Designing a minibinder for a cyanobacterial SH3b domain-containing protein

The target is an SH3b domain-containing protein from Cyanophyceae, possibly just one domain of it.

Target sequence: MKPKFCEFTTLAWVASPLIALFWGLPSQAQNCNYFLGKAVGGQNVFVNLCSIERINNRSVNFTYSLENERISSQANCAAWSWTTFPEQAVNYPQSQATEDLMKVVCTAPSFTPGTSLAVVFDPPSNVRNRPNGEVLCTVREFRAIQLQAGMASGREWYPTNACGTPGFIHRSQIRFN

The site combines strands and loops, with aromatic side chains and prolines among charged and polar residues. The binder, 63 residues long, meets it with two helices and their connecting loop.

Starting binder: MTLEFTPEEEAIVRRLFESDNPPPADDRTPEEDAVIRKILENFRRILDSSAEARRARRSRAAR

Folding the sequences together gives this model.
Amino acid sequence: MKPKFCEFTTLAWVASPLIALFWGLPSQAQNCNYFLGKAVGGQNVFVNLCSIERINNRSVNFTYSLENERISSQANCAAWSWTTFPEQAVNYPQSQATEDLMKVVCTAPSFTPGTSLAVVFDPPSNVRNRPNGEVLCTVREFRAIQLQAGMASGREWYPTNACGTPGFIHRSQIRFN
Amino acid sequence: MTLEFTPEEEAIVRRLFESDNPPPADDRTPEEDAVIRKILENFRRILDSSAEARRARRSRAAR
Repeated sequence: MKPKFCEFTTLAWVASPLIALFWGLPSQAQNCNYFLGKAVGGQNVFVNLCSIERINNRSVNFTYSLENERISSQANCAAWSWTTFPEQAVNYPQSQATEDLMKVVCTAPSFTPGTSLAVVFDPPSNVRNRPNGEVLCTVREFRAIQLQAGMASGREWYPTNACGTPGFIHRSQIRFN
Repeated sequence: MTLEFTPEEEAIVRRLFESDNPPPADDRTPEEDAVIRKILENFRRILDSSAEARRARRSRAAR
């Protein structure tokens, strides 16, 4: 009489059903406004992460908001200033919020179709060769980084080229808005 | 450039990228490593194609 051997391996790790069928679908259009803090006048400052487009090493186009006013702008990253339109006024940061505006805008890489921006908001932040894997490099400053587009907010790990080669950064290290 | 996954690959993506507690790197299967490589290769292709486009734009601007 053989003893009945019942080893049930329960699949206790059921993955979330939230995986999109199409990895690369864009999601940045939902909310691209990243809160930076208050300007000198007390207005809330937001940068539109989806509006940031590098022209060259010095010049970056972007839109930001003071309270509810949307402002089209071009940064001069060598002068650490930005010009607002249509009035063509040159502005210099006078608050932490506008200093951080310049940091985000001026660290943004050149536009690449199929990518989007996120902010490393509380460095140091590790970038790894695989989810939960070996560290490739560490982002050590508040800045914009580039991710593969279609990054729904439900994922835990995001592909990034922040190290100069593709790697992964954990959701807790970045903000999209 | 949409990256597409088979049903088996989608299960791996959910386990590795959407779980609060992904398996340790030491316990990865060859199939999991292949999915990770597929994602990184696709992103590398996106980045490489963009570098070619930027070079072409600079060449046109210099004219």

Every structure and outcome here comes from computational prediction, and binding was never measured. Each candidate carries substitutions in the best binder so far, called the parent, which stays unless beaten.

1. Q: True or false: changing phenylalanine 5 to serine and glutamate 18 to arginine improves predicted binding. A: False, the candidate underperforms. In the parent, loop residue Phe5 has no steady contact, while Glu18 in helix 1 rests against target Arg155. An arginine there may be repelled, but the candidate cannot be placed reliably enough to tell.

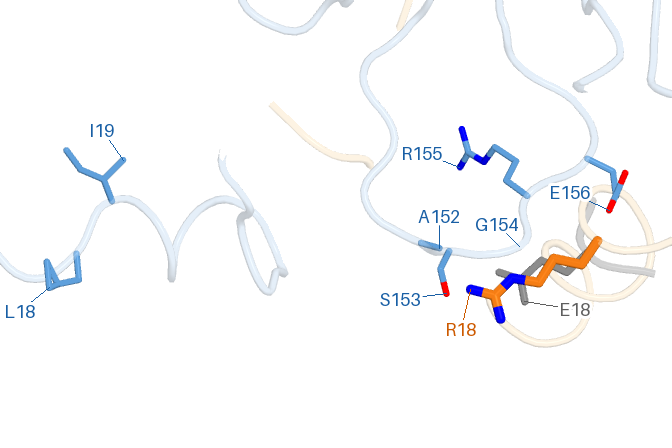
Glutamate 18 to arginine near target Arg155 and Glu156, with the old side chain gray, the new one orange and target residues blue. The close-ups each come from a single predicted structure, whose polar contacts are dashed; the description keeps to bonds found in a majority of the models.

2. Q: Is the candidate with glutamate 18 to methionine and arginine 28 to phenylalanine a stronger binder, a weaker one, or unchanged? A: Much stronger, by prediction, and it becomes the parent. Met18 trades packing on target Arg155 for light contact along Ser153 to Glu156. In the connecting loop, Phe28 lies against target Arg130 as Arg28 did, probably relieving repulsion between two positive charges. Binder Arg54 also gains a hydrogen bond to the backbone of target Phe111.

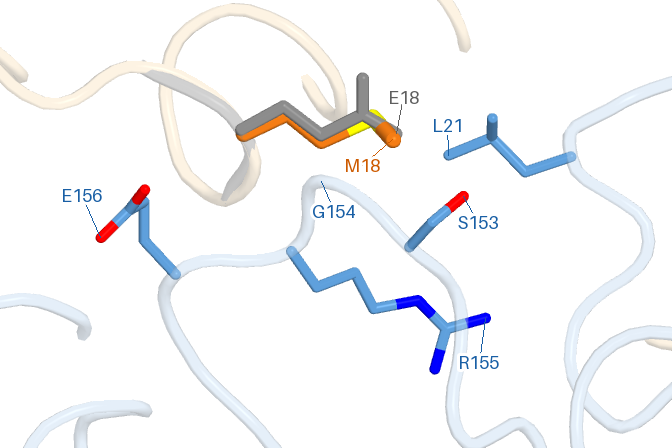
Glutamate 18 to methionine beside target Ser153 to Glu156, with the old binder laid onto the new pose.

3. Q: How do phenylalanine 17 to lysine and serine 50 to tyrosine affect affinity? A: Predicted affinity falls sharply. The parent's Phe17, in helix 1, nestles against target Pro131, Trp157 and Phe168, and Ser50, in helix 2, meets target Thr112. No dependable pose emerges. Lysine may put a charge in a greasy patch, and tyrosine may be too bulky.

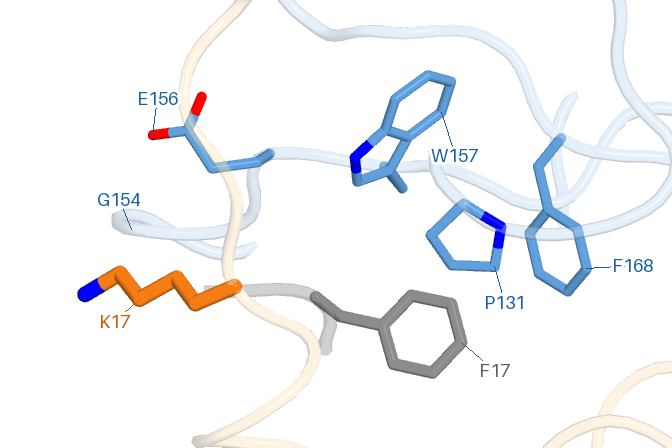
Phenylalanine 17 to lysine near target Pro131, Trp157 and Phe168, with the candidate laid onto the parent's pose.

4. Q: True or false: aspartate 20 to leucine with phenylalanine 43 to isoleucine outperforms the parent. A: False, predicted binding is far weaker. Loop residue Asp20 only grazes target Glu156, but Phe43 in helix 2 sits among target Leu147, Gln148, Pro159, Thr160, Asn161 and Pro166. The candidate's placement is uncertain; a short, branched isoleucine plausibly cannot fill the ring's space.

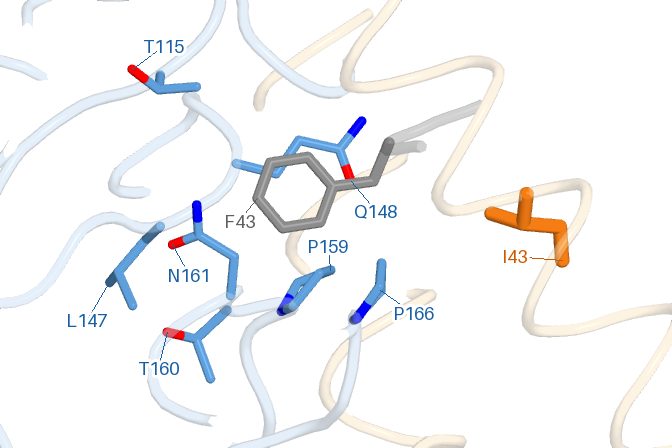
Phenylalanine 43 to isoleucine near target Leu147, Pro159 and Pro166, with the candidate laid onto the parent's pose.

5. Q: Stronger, weaker or unchanged: asparagine 42 to glycine with phenylalanine 43 to methionine? A: Much weaker in the model, with no trustworthy pose. The parent's Asn42 merely brushes target Gln148. Glycine may loosen helix 2, while flexible methionine may poorly replace the broad packing of Phe43.

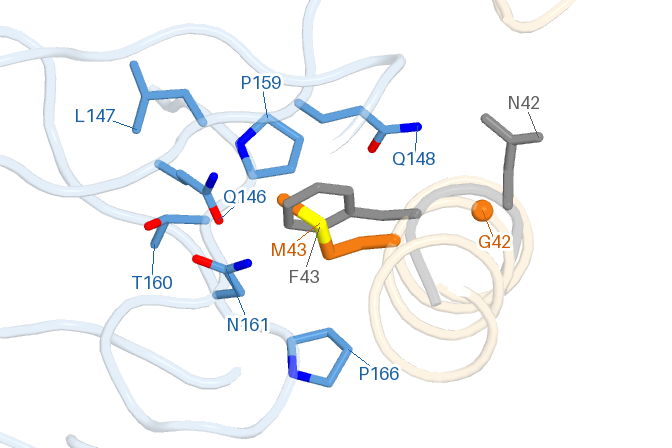
Asparagine 42 to glycine and phenylalanine 43 to methionine near target Gln148, Pro159 and Pro166.

6. Q: Evaluate the effect on affinity of leucine 16 to glutamine and phenylalanine 17 to methionine. A: Predicted affinity decreases. In helix 1, Gln16 skims target Pro131 and Trp157 as leucine did. Met17 keeps the backbone hydrogen bonds to target Glu156 and Trp157 but exchanges contact with Pro131 for Pro159. Losing the ring or the neighbouring hydrophobic leucine could explain the decline.

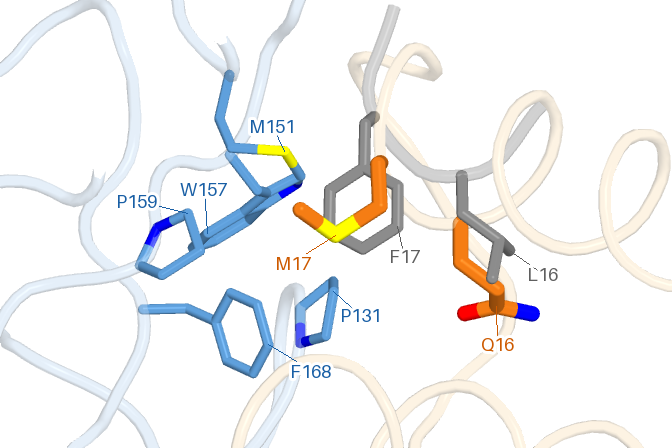
Leucine 16 to glutamine and phenylalanine 17 to methionine near target Pro131, Trp157 and Phe168.

7. Q: True or false: leucine 3 to isoleucine with isoleucine 36 to threonine beats the parent. A: True, it is predicted to bind better and is carried forward. Near the binder's N-terminus, Ile3 adds a faint touch on target Leu21 to that on Trp23. In helix 2, Thr36 keeps target Arg130 and Phe168 but loses Pro131, while Leu40 gains target Gly167. A smaller side chain may let the helix settle closer.

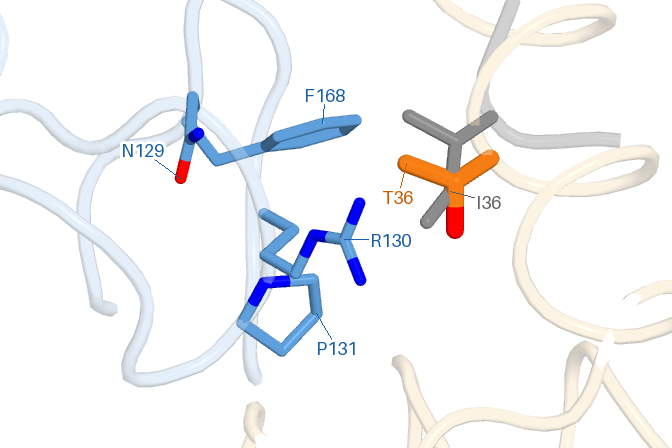
Isoleucine 36 to threonine beside target Arg130, Pro131 and Phe168.

8. Q: Sort glutamate 4 to methionine with serine 50 to glycine as stronger, weaker or unchanged. A: Stronger, as modelled, so both substitutions stay. Loop position 4 has no steady contact either way, and Gly50 touches target Thr112 more lightly than serine did. The contacts do not explain the gain.

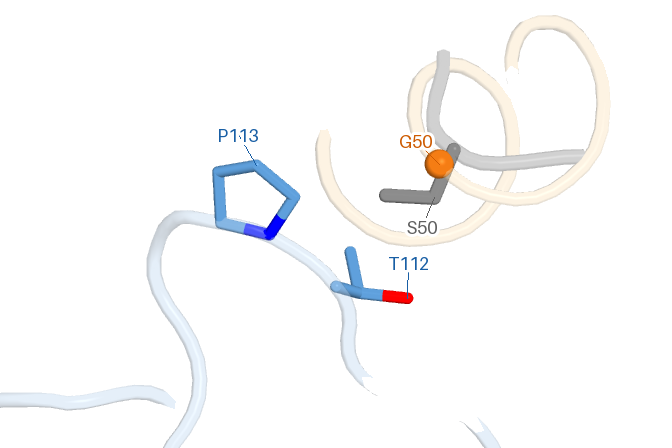
Serine 50 to glycine beside target Thr112 and Pro113.

9. Q: What do phenylalanine 5 to valine and arginine 54 to tyrosine do to affinity? A: Computed affinity decreases. Phe5 now rests on target Trp23 in the parent; Val5 instead meets target Ile19 and Leu21, with a backbone hydrogen bond to Ile19. In helix 2, Tyr54 still contacts target Ser110 but loses arginine's hydrogen bonds to target Thr112 and the Phe111 backbone, a likely cost.

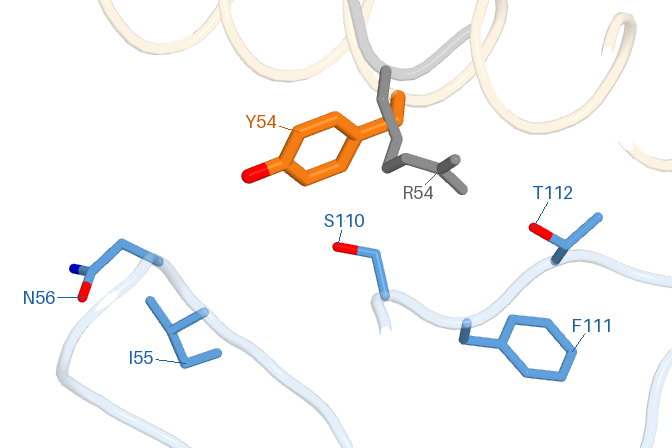
Arginine 54 to tyrosine beside target Ser110, Phe111 and Thr112.

10. Q: True or false: valine 13 to methionine with serine 19 to alanine improves on the parent. A: False, it is expected to bind less well. Met13 in helix 1 loses valine's slight contact with target Trp23. Loop residue Ala19 grazes target Glu156 as serine did, but binder Asp20 now lies near that glutamate, possibly adding repulsion.

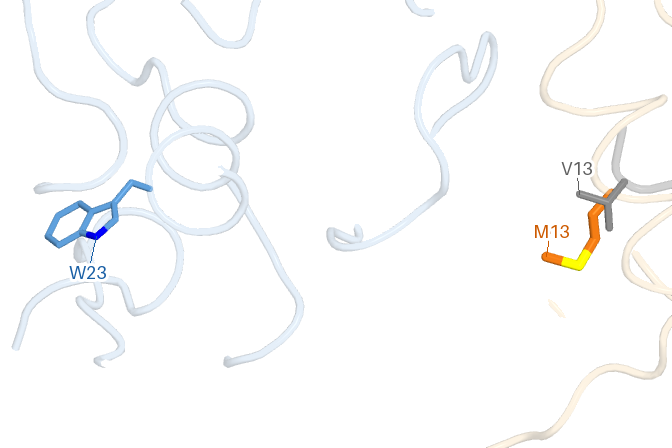
Valine 13 to methionine near target Trp23.

11. Q: Stronger, weaker or unchanged: leucine 16 to lysine with isoleucine 39 to leucine? A: Weaker, by prediction. Lys16 keeps the marginal contacts with target Pro131 and Trp157, but brings a charge to that nonpolar edge. In helix 2, Leu39 retains target Phe168 and loses Trp23, so side-chain shape may also matter.

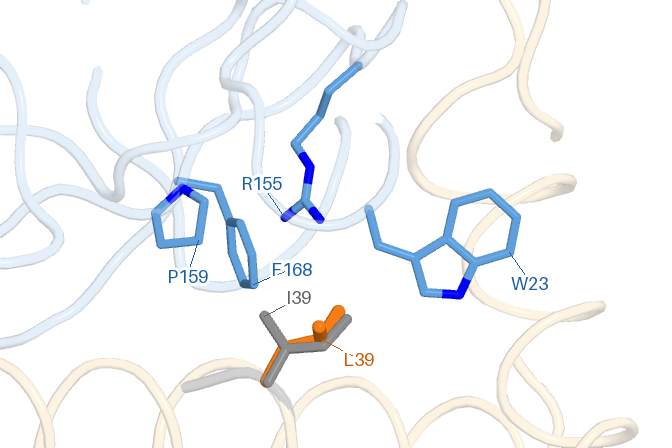
Isoleucine 39 to leucine near target Trp23 and Phe168.

12. Q: Evaluate the effect on affinity of glutamate 10 to methionine and phenylalanine 43 to alanine. A: Predicted affinity drops steeply. Met10 in helix 1 packs against target Leu21, where glutamate only brushed Ile19. Ala43 keeps just target Gln148 and Pro166, and the binder shifts, losing contacts with target Ser110, Gly114 and Arg130 through its residues 54, 46 and 36. The missing ring probably anchored helix 2.

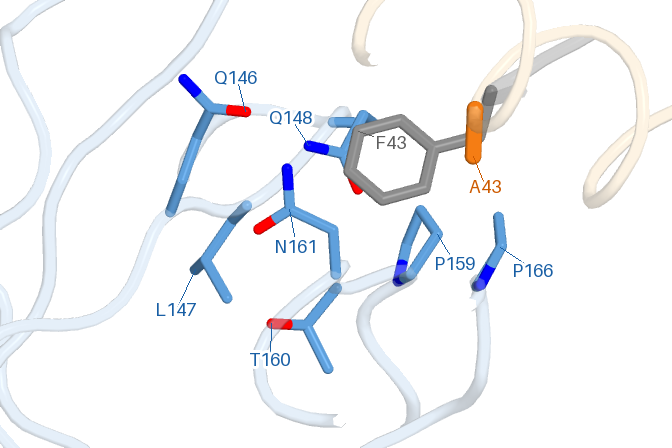
Phenylalanine 43 to alanine near target Gln148, Pro159 and Pro166.

13. Q: True or false: aspartate 27 to glutamate with asparagine 42 to phenylalanine outperforms the parent. A: True in the model, making this the new parent. Loop position 27 stays clear of the target. Phe42 lies against target Gln148, which asparagine hardly reached, while binder Ile46 gives up that contact. The ring's broad face plausibly covers the glutamine better.

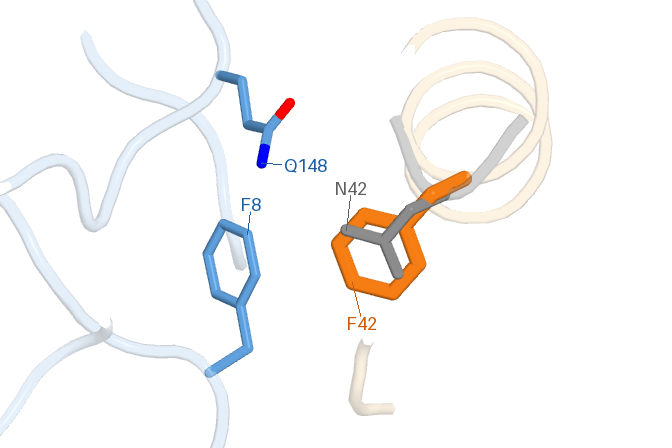
Asparagine 42 to phenylalanine near target Gln148 and Phe8.

14. Q: Sort threonine 2 to histidine with leucine 16 to glutamine as stronger, weaker or unchanged. A: Weaker, as computed. Loop position 2 makes no steady contact, and Gln16 still skims target Pro131 and Trp157. Binder Ala25 stops packing against target Arg130, Asp26 gains a backbone hydrogen bond to it, and Asp20 nears target Glu156. Leucine may help hold the connecting loop in shape.

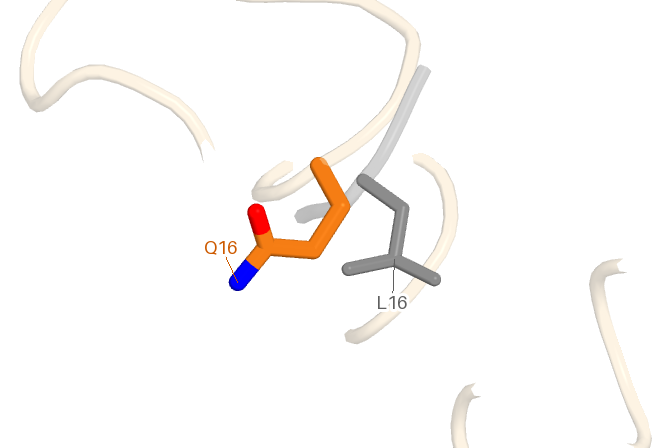
Leucine 16 to glutamine, with no target residue close enough to be drawn.

15. Q: How do phenylalanine 5 to methionine and isoleucine 46 to leucine affect affinity? A: There is no discernible predicted effect, so the parent stays. Met5 keeps target Trp23 but loses Ile19, and Leu46 in helix 2 covers target Gly114 as isoleucine did. Similar hydrophobic side chains seem to serve about equally.

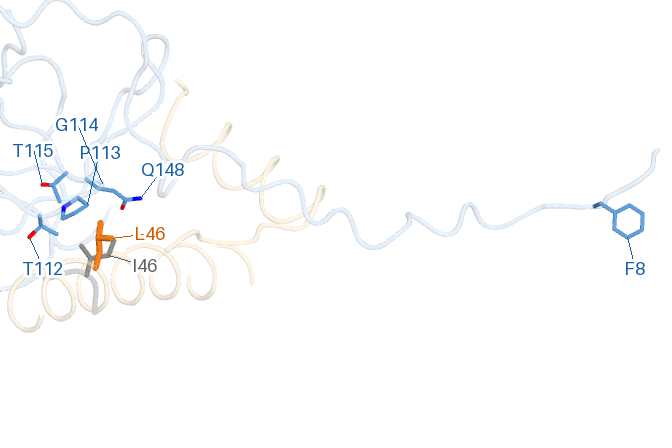
Isoleucine 46 to leucine near target Gly114 and Gln148.

16. Q: True or false: aspartate 20 to asparagine with alanine 25 to valine beats the parent. A: False, it is predicted to underperform. Asn20 lightly touches target Glu156 and Arg171. Loop residue Ala25 packs against target Arg130 and hydrogen-bonds to it through the backbone; Val25 loses both and meets target Asn132 instead. Its branching may displace the loop.

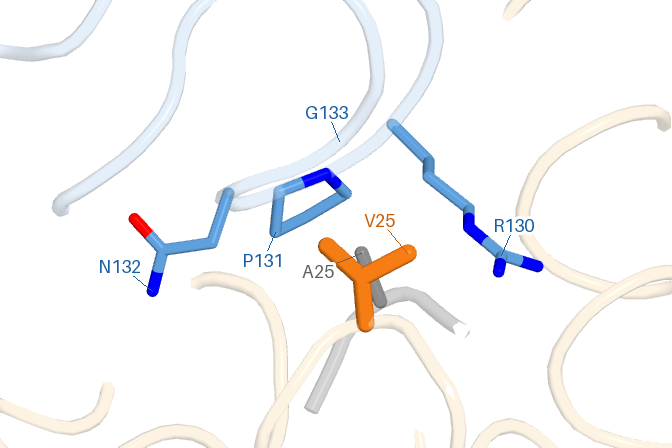
Alanine 25 to valine near target Arg130 and Asn132.

17. Q: Stronger, weaker or unchanged: leucine 16 to isoleucine with leucine 40 to phenylalanine? A: Much weaker, by prediction. Ile16 presses more closely on target Pro131. In helix 2, Phe40 keeps target Pro166 and Phe168 and trades Gly167 for Pro159 and Thr160. The pose moves, and binder Thr36, Ile39 and Phe42 lose target Arg130, Phe168 and Gln148, respectively. The larger ring may wedge the helix out of place.

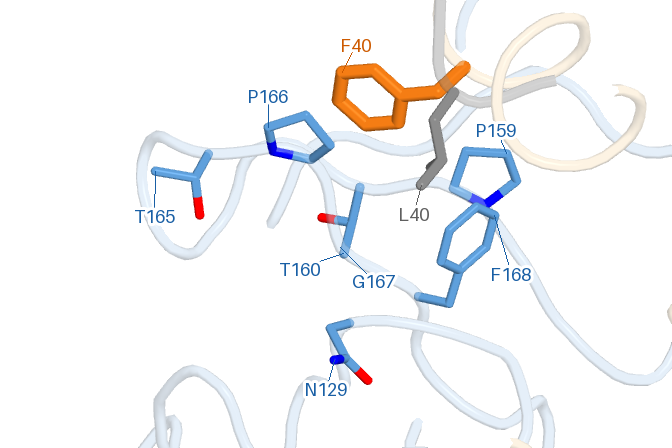
Leucine 40 to phenylalanine near target Pro159, Pro166 and Phe168.

The best design is candidate 13, which also carries the substitutions of candidates 2, 7 and 8. It is predicted to bind far better than the starting binder, with a confidently modelled interface.

Final binder: MTIMFTPEEEAIVRRLFMSDNPPPADEFTPEEDAVTRKILEFFRRILDSGAEARRARRSRAAR

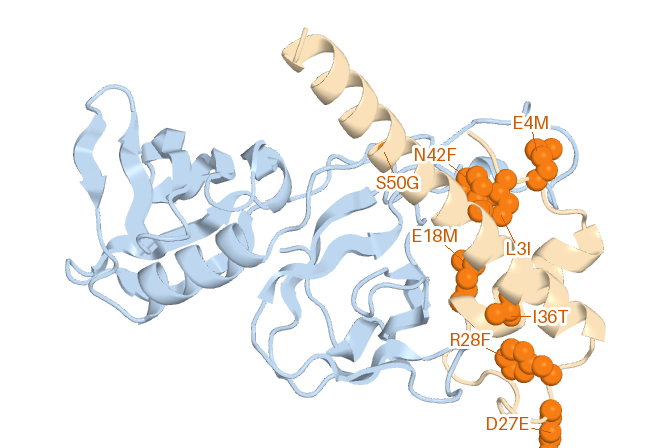
The final complex, with the target pale blue, the binder pale orange and side chains that differ from the start as orange spheres.

What does this target want? Substitutions came in pairs, so individual roles are inferred. The predictions favor aromatic anchors: binder Phe43 among target Leu147, Pro159 and Pro166, and Phe17 against target Pro131 and Phe168. Around them, they favor binder Leu16, Met18, Ile39 and Leu40, with Phe42 against target Gln148 and a small residue at 50. Target Arg130 is best met by binder Phe28, Thr36, the backbone of a small Ala25 and a salt bridge from Asp33. Binder Arg54 supplies hydrogen bonds to target Phe111 and Thr112.

The predictions disfavor replacing either anchor ring, putting positive charge at binder positions 16, 17, 18 or 28, adding bulk at 25, 40 or 50, and giving up the hydrogen bonds of Arg54.